The target is a bacterial DUF3368 domain-containing protein.

Target sequence: MNRRWVVNTSPLILLSKIGYLHLLTDLCAELVIPKGVIDELFFHKEEQLRWELFLSSKKVISLKDHLQIHSGIAGWDLGKGESEVITFAVEHPGYDVILDDLQARKCAHTFNLYVRGTVGIILTAKKKKLVVEASPLIKLLIESGLRFDINWITQALELVNERFEIRKTE

Starting nanobody binder, numbered sequentially along the chain: QVQLVESGGGLVQAGGSLRLSCVVSGSVSDLYDIGWYRQAPGKQRELVAAIILGTDTDYVDSVKGRFTISKDNAKKTVYLQMNSLKPEDTADYFCNLQNDLPEPINVWGQGTQVTVSS

All structures and effects on binding are computed estimates, and none has been tested by experiment.

The first trial introduces Leu31Phe + Pro102Tyr + Glu103Asp into the binder, and our model suggests that this hinders recognition of the target. In the starting design, the initial baseline, Leu31 in CDR1 rests against target Trp152, Gln155 and Ala156. In CDR3, Pro102 meets target Leu123 and Lys127 and makes a backbone hydrogen bond to Thr124, while Glu103 is peripheral. The variant cannot be placed reliably, perhaps because the aromatic rings crowd these helical surfaces.

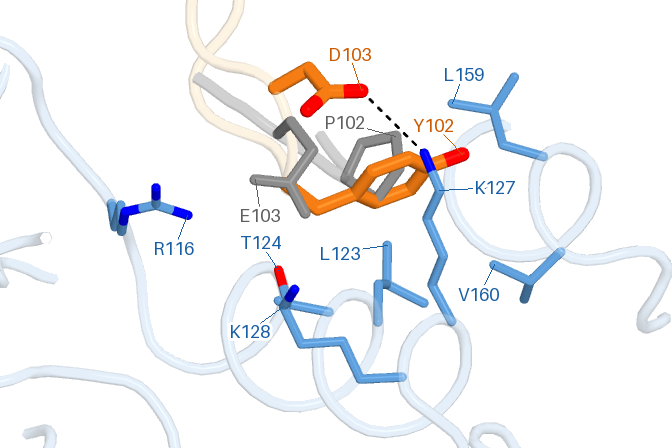
Pro102Tyr + Glu103Asp near target Leu123, Thr124 and Lys127, with old side chains in gray, new ones in orange and target residues in blue. Dashes in these pictures mark polar contacts in a single prediction; only those that persist from model to model count as bonds in the text.

The predicted effect of Ser29Asn + Asp100His + Leu101His is weaker binding. Ser29 in CDR1 only grazes the target, but Asp100 in CDR3 forms a salt bridge with target Arg105, and Leu101 lies among target Val119, Leu123, Trp152 and Leu159. The histidines remove a negative charge and bring a polar ring to a hydrophobic patch, either of which could explain why no dependable complex emerges.

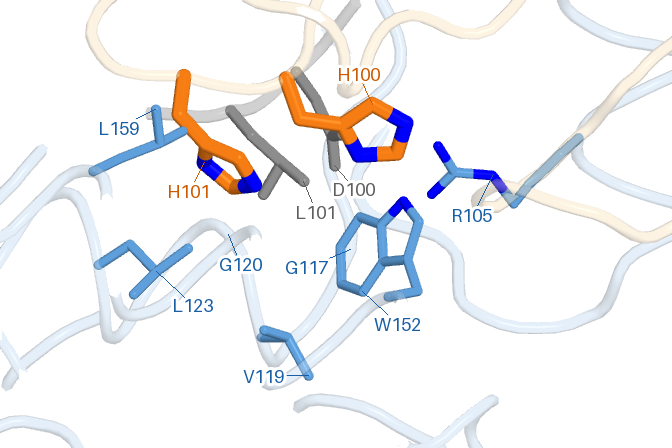
Asp100His + Leu101His near target Arg105, Leu123, Trp152 and Leu159.

Gly54Ser + Asp56Asn + Asp58Gln, all in CDR2, produces tighter predicted binding. Ser54 adds a light touch on target Trp152, and Asn56 keeps the contact with target Leu102. Gln58 stays against target Lys106 and gains a hydrogen bond to its backbone, which an amide can donate and a carboxylate cannot. Framework Tyr37 also reaches target Asn112. The new bond may contribute, although no mutation is tested alone. This variant becomes the baseline.

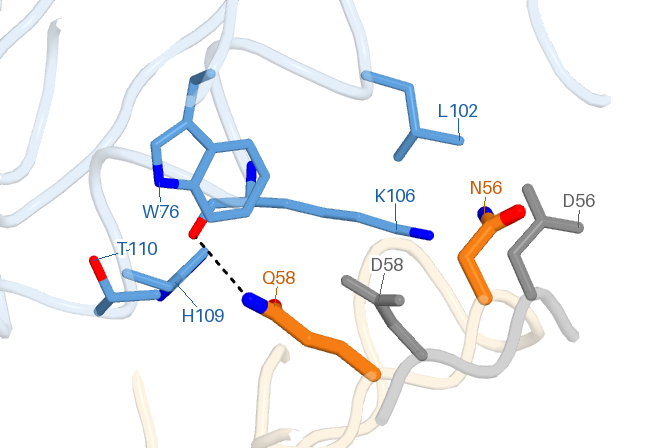
Asp56Asn + Asp58Gln near target Leu102, Lys106 and Thr110.

With Ile52Asn + Gln58Leu + Pro102Arg, affinity for the target is expected to decrease sharply. Ile52 in CDR2 sits against target Arg105, Lys106 and His109, and asparagine offers this helix less nonpolar surface. Leucine cannot reproduce the Gln58 hydrogen bond, and Arg102 brings a positive charge toward target Lys127. Each is a plausible liability, but the modeled arrangement is too uncertain to separate them.

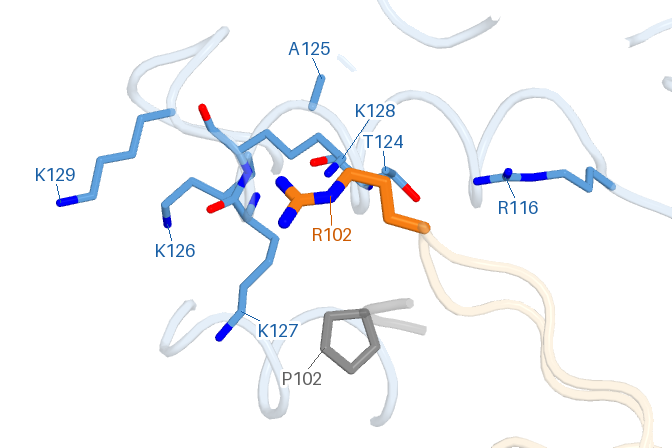
Pro102Arg near target Thr124, Lys127 and Lys128, with the variant superimposed on the baseline pose.

In the Ser29Thr + Leu53Phe + Asn99Lys variant, the predicted association with the target is much weaker than in the baseline. Ser29 now contacts target Leu159, Leu53 in CDR2 fits against target Arg105, Phe148 and Trp152, and the backbone of Asn99 in CDR3 bonds to target Tyr114. No reliable binding mode remains. Phenylalanine may be too bulky for its site, and lysine adds positive charge near an already basic surface.

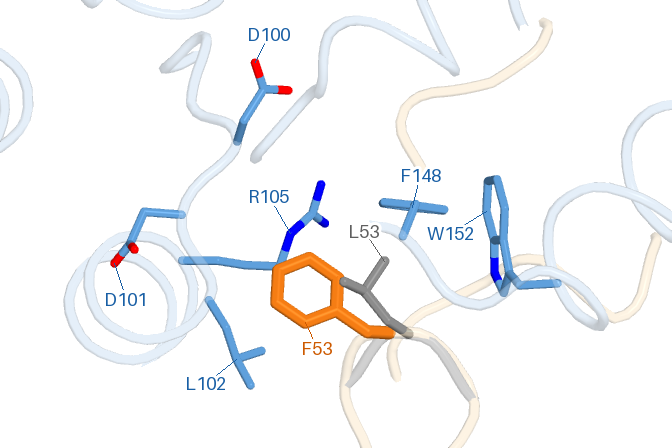
Leu53Phe near target Arg105, Phe148 and Trp152, with the variant overlaid on the baseline pose.

The computed affinity of the Ser29Asp + Thr57Arg variant comes out far behind that of the baseline. Aspartate puts a charge where Ser29 meets the hydrophobic target Leu159, and arginine replaces a CDR2 threonine that just brushes target Lys106. Desolvation of the former or repulsion of the latter could be why the model settles on no clear placement.

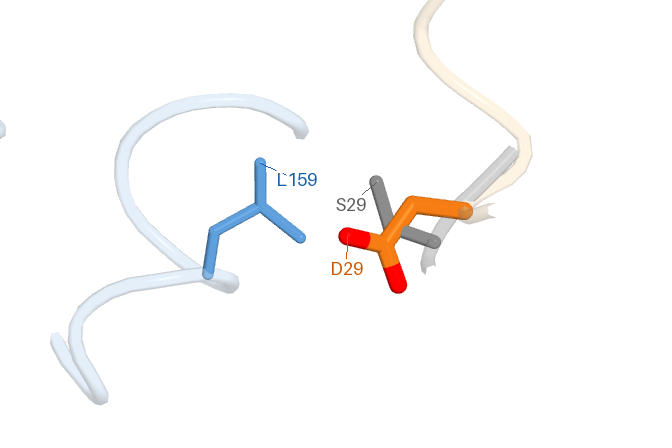
Ser29Asp beside target Leu159.

Our model suggests that Leu31Phe + Asp100Leu severely hinders recognition of the target. Leu31 contacts target Gln155, Ala156 and Leu159, whereas Asp100 only skims the target loop from Tyr114 to Gly117 in this baseline. The variant lacks a trustworthy pose, which such light Asp100 contacts do not readily explain. Phe31 may fit poorly, or the basic surroundings of position 100 may favor an acid even without a steady salt bridge.

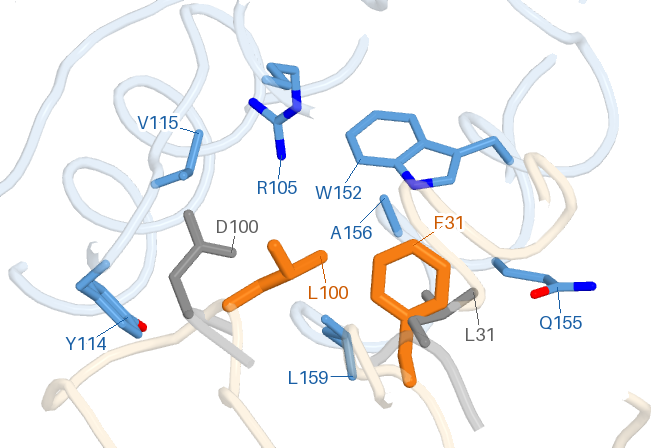
Leu31Phe + Asp100Leu near target Arg105, Tyr114, Trp152 and Leu159.

The expected effect of Leu53Gly + Ser54Ala + Gln58Tyr + Pro102Ala is stronger binding. Tyr58 gives up the glutamine's hydrogen bond but spreads its ring across target Trp76, Lys106 and Thr110. Ala102 keeps the contact with target Lys127, while Gly53 and Ala54 only graze target Trp152. Elsewhere, binder Ile52 reaches target Leu102, the Thr57 backbone bonds to target Lys106, and Asp100 regains its salt bridge with target Arg105. These gains apparently outweigh the lost Leu53 contacts, and all four mutations enter the baseline.

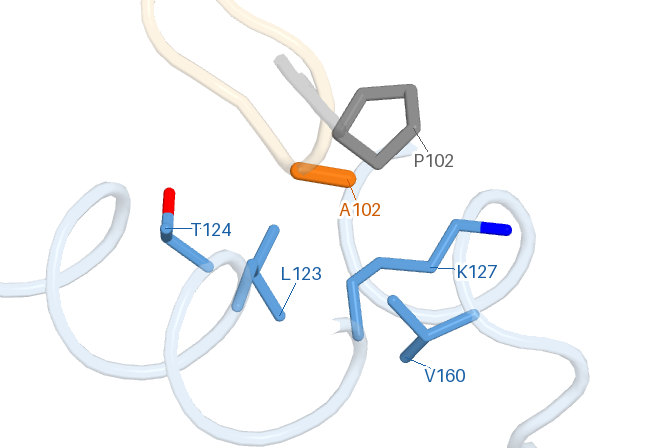
Pro102Ala near target Leu123, Thr124, Lys127 and Val160.

Asn56Arg + Ile105Asn produces much weaker predicted binding, with no well-defined complex. Asn56 lies against target Leu102, and an arginine there could be repelled by nearby target Lys106. Ile105 in CDR3 has only a faint contact with target Tyr114, so any cost of replacing it might arise from the shape of the binder's loop.

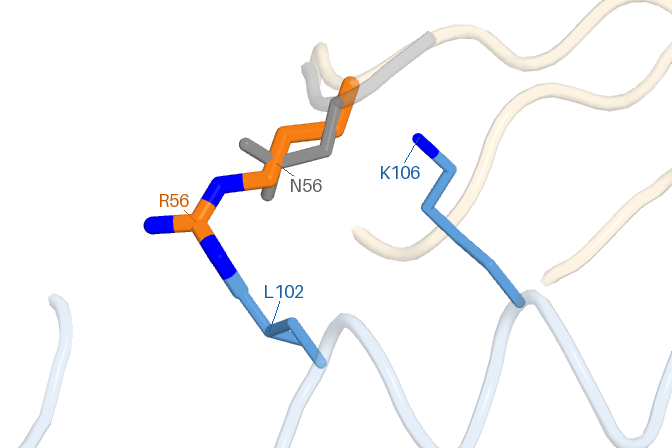
Asn56Arg near target Leu102 and Lys106.

With Asp100Tyr + Leu101Ile, affinity is predicted to fall steeply. Asp100 pairs with target Arg105, lies along Arg116 and accepts a hydrogen bond from the Gly117 backbone, a role poorly suited to a large neutral ring. Isoleucine preserves the hydrophobicity of Leu101 but branches closer to the backbone, which may spoil the fit with target Leu123, Trp152 and Leu159. The variant's position on the target is unresolved.

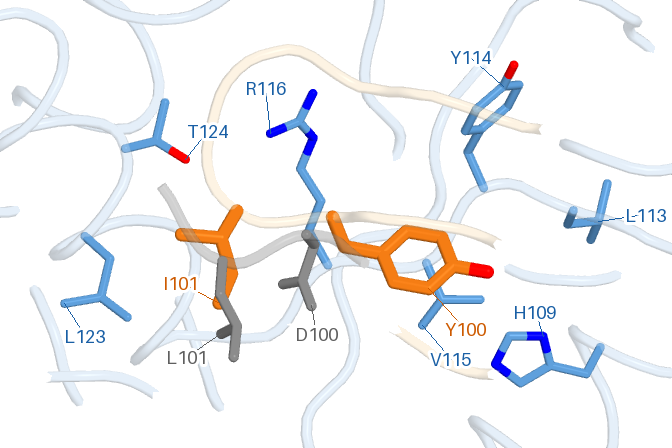
Asp100Tyr + Leu101Ile near target Tyr114, Arg116, Leu123 and Thr124.

In the Asn99Ser + Ala102Gly + Asn106Tyr variant, the modeled association is far weaker than in the baseline. All three positions lie in CDR3, where the Asn99 backbone and Asn106 engage target Tyr114 and Ala102 meets target Lys127. Glycine removes a methyl group and may loosen the loop, while tyrosine may crowd target Tyr114. The model yields no credible pose with which to check either idea.

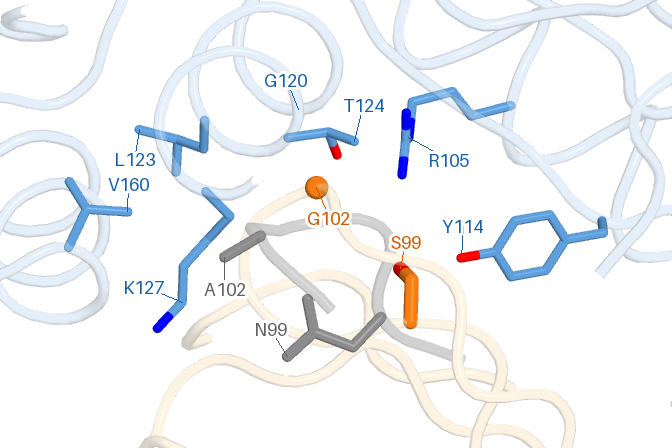
Asn99Ser + Ala102Gly near target Tyr114, Leu123 and Lys127, with the variant superimposed on the baseline pose.

The predicted affinity of the Ala102Pro + Glu103Asp variant comes out about even with that of the baseline. Proline extends the contact from target Lys127 to Leu123, Leu159 and Val160 and makes a backbone hydrogen bond to Thr124. Asp103 forms a salt bridge with target Lys127, where Glu103 has no steady contact. However, binder Asp100 loses its bridge to target Arg105, possibly canceling these gains. The baseline is unchanged.

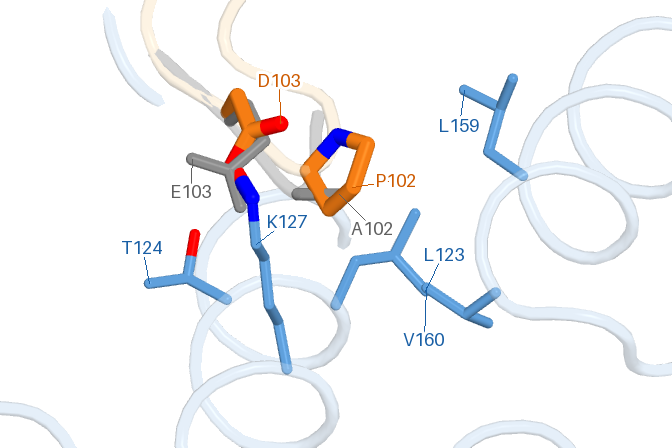
Ala102Pro + Glu103Asp near target Leu123, Thr124, Lys127 and Leu159.

Our model suggests that Leu101Ile + Ala102Gly greatly hinders recognition of the target, and the complex cannot be modeled with confidence. The pair reshapes the side chain facing target Leu123, Trp152 and Leu159 and removes the one facing target Lys127. Both mutations appear in earlier unfavorable combinations, consistent with this part of CDR3 needing a precise shape, but neither is isolated.

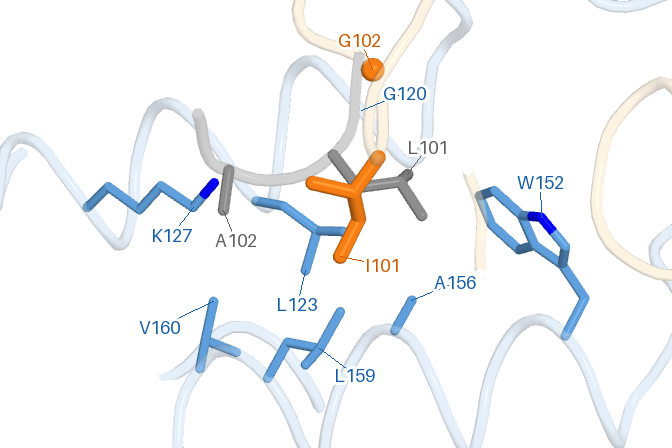
Leu101Ile + Ala102Gly near target Leu123, Lys127, Trp152 and Leu159.

The predicted effect of Tyr58Met + Leu101Ile + Pro104Met is far weaker binding. Flexible methionines replace both the ring that covers target Trp76, Lys106 and Thr110 and a CDR3 proline that touches target Met1 and probably stiffens the loop. Again no dependable placement is found. The recurrence of Leu101Ile strengthens the suspicion that hydrophobicity alone is insufficient at that position.

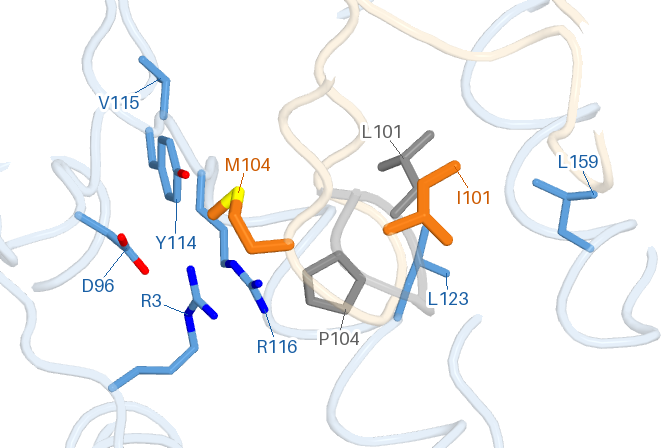
Leu101Ile + Pro104Met near target Tyr114, Arg116, Leu123 and Leu159.

Gly53Leu + Ala54Ser produces tighter predicted binding. Leu53 restores the contacts with target Arg105, Phe148 and Trp152 and is the likelier contributor, since residue 54 only brushes Trp152 in either form. In CDR3, Asp100 and Glu103 gain salt bridges with target Arg116 and Lys127, respectively, and the Leu101 backbone bonds to target Thr124. Binder Asp33 loses its bridge to target Arg105, while Ile52 and Leu101 lose contact with target Leu102 and Leu123, respectively. This variant becomes the baseline, which suggests that the earlier gain came from Gln58Tyr, Pro102Ala or both.

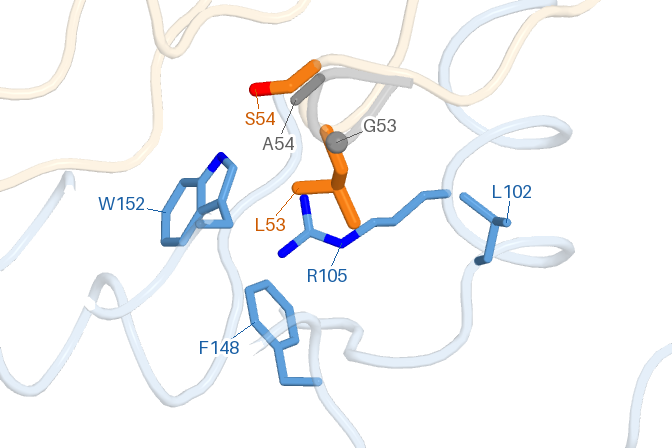
Gly53Leu + Ala54Ser near target Arg105, Phe148 and Trp152.

With Asp33Ser + Leu53Tyr + Leu101Phe, affinity is expected to drop substantially. In CDR1, Ser33 keeps only a trace of the contact that Asp33 makes with target His109 and loses the hydrogen bond. Tyr53 bonds to target Arg105 but leaves Phe148, and Phe101 reaches target Leu123 but gives up Trp152 and the backbone bond to Thr124. Binder Gln98 and Asn99 also lose interactions with target Tyr114 and Val115. New contacts from Ala102 and Pro104 to target Arg116 and Arg3 suggest that CDR3 shifts, apparently without compensating.

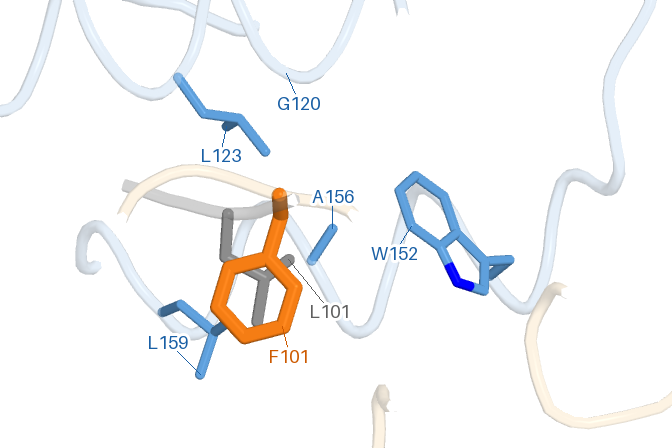
Leu101Phe near target Leu123, Trp152, Ala156 and Leu159.

In the Asp33His + Asn56Gly + Tyr58Phe + Asp100Leu variant, the predicted association is much weaker than in the baseline, and its geometry is uncertain. His33 replaces the acid bonded to target His109, Gly56 removes the side chain touching target Leu102, and Phe58 drops a hydroxyl near target Trp76 and Thr110. Leu100 cannot form the salt bridges with target Arg105 and Arg116. That loss is a plausible cause, since every variant lacking Asp100 fares poorly.

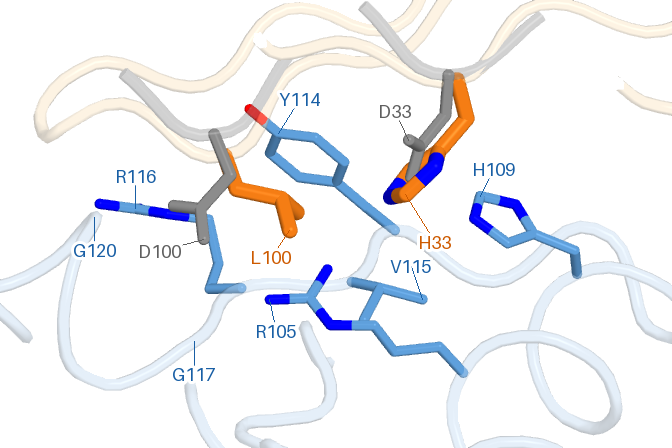
Asp33His + Asp100Leu near target Arg105, His109 and Arg116, with the variant overlaid on the baseline pose.

The best design overall carries Gly54Ser + Asp56Asn + Asp58Tyr + Pro102Ala relative to the start. It is predicted to bind far better than the starting nanobody, and its interface is modeled with confidence.

Final sequence: QVQLVESGGGLVQAGGSLRLSCVVSGSVSDLYDIGWYRQAPGKQRELVAAIILSTNTYYVDSVKGRFTISKDNAKKTVYLQMNSLKPEDTADYFCNLQNDLAEPINVWGQGTQVTVSS

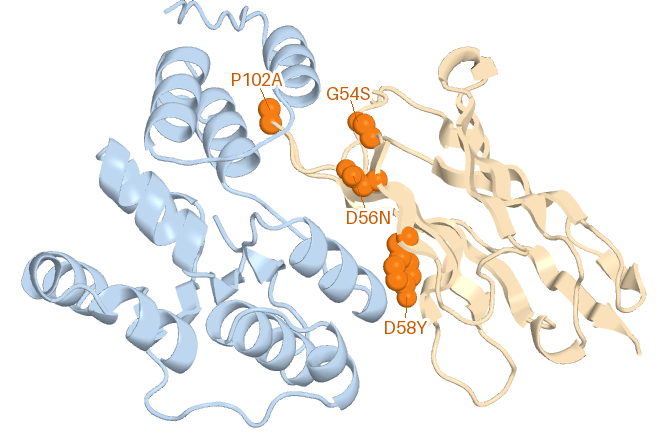
The final complex, with the target in pale blue, the binder in pale orange and side chains that differ from the start as orange spheres.

The predictions favor a binder that combines hydrophobic contacts on the target's helices with polar recognition of its loop. Leucines at binder positions 31, 53 and 101 surround target Trp152, with Leu53 also reaching Phe148 and Leu101 reaching Leu159. Asp100 supplies a negative charge between target Arg105 and Arg116, and Glu103 pairs with target Lys127. Binder Gln98, Asn99 and Ile105 hydrogen-bond along the target loop from Leu113 to Val115, while Asp33 and framework Tyr37 bond to target His109 and Ile52 rests against it. Tyrosine at binder position 58 covers target Trp76 and Thr110, a neutral amide suits position 56, and position 102 accepts compact alanine or proline.

The predictions disfavor removing the acids at binder positions 33 and 100, placing aromatic rings at 31, 53 or 101, using isoleucine or histidine at 101, and putting glycine or a large side chain at 102. They also argue against replacing Ser29 or adding positive charge near the target's lysines and arginines. Because every trial combines mutations, these preferences for individual positions remain inferences.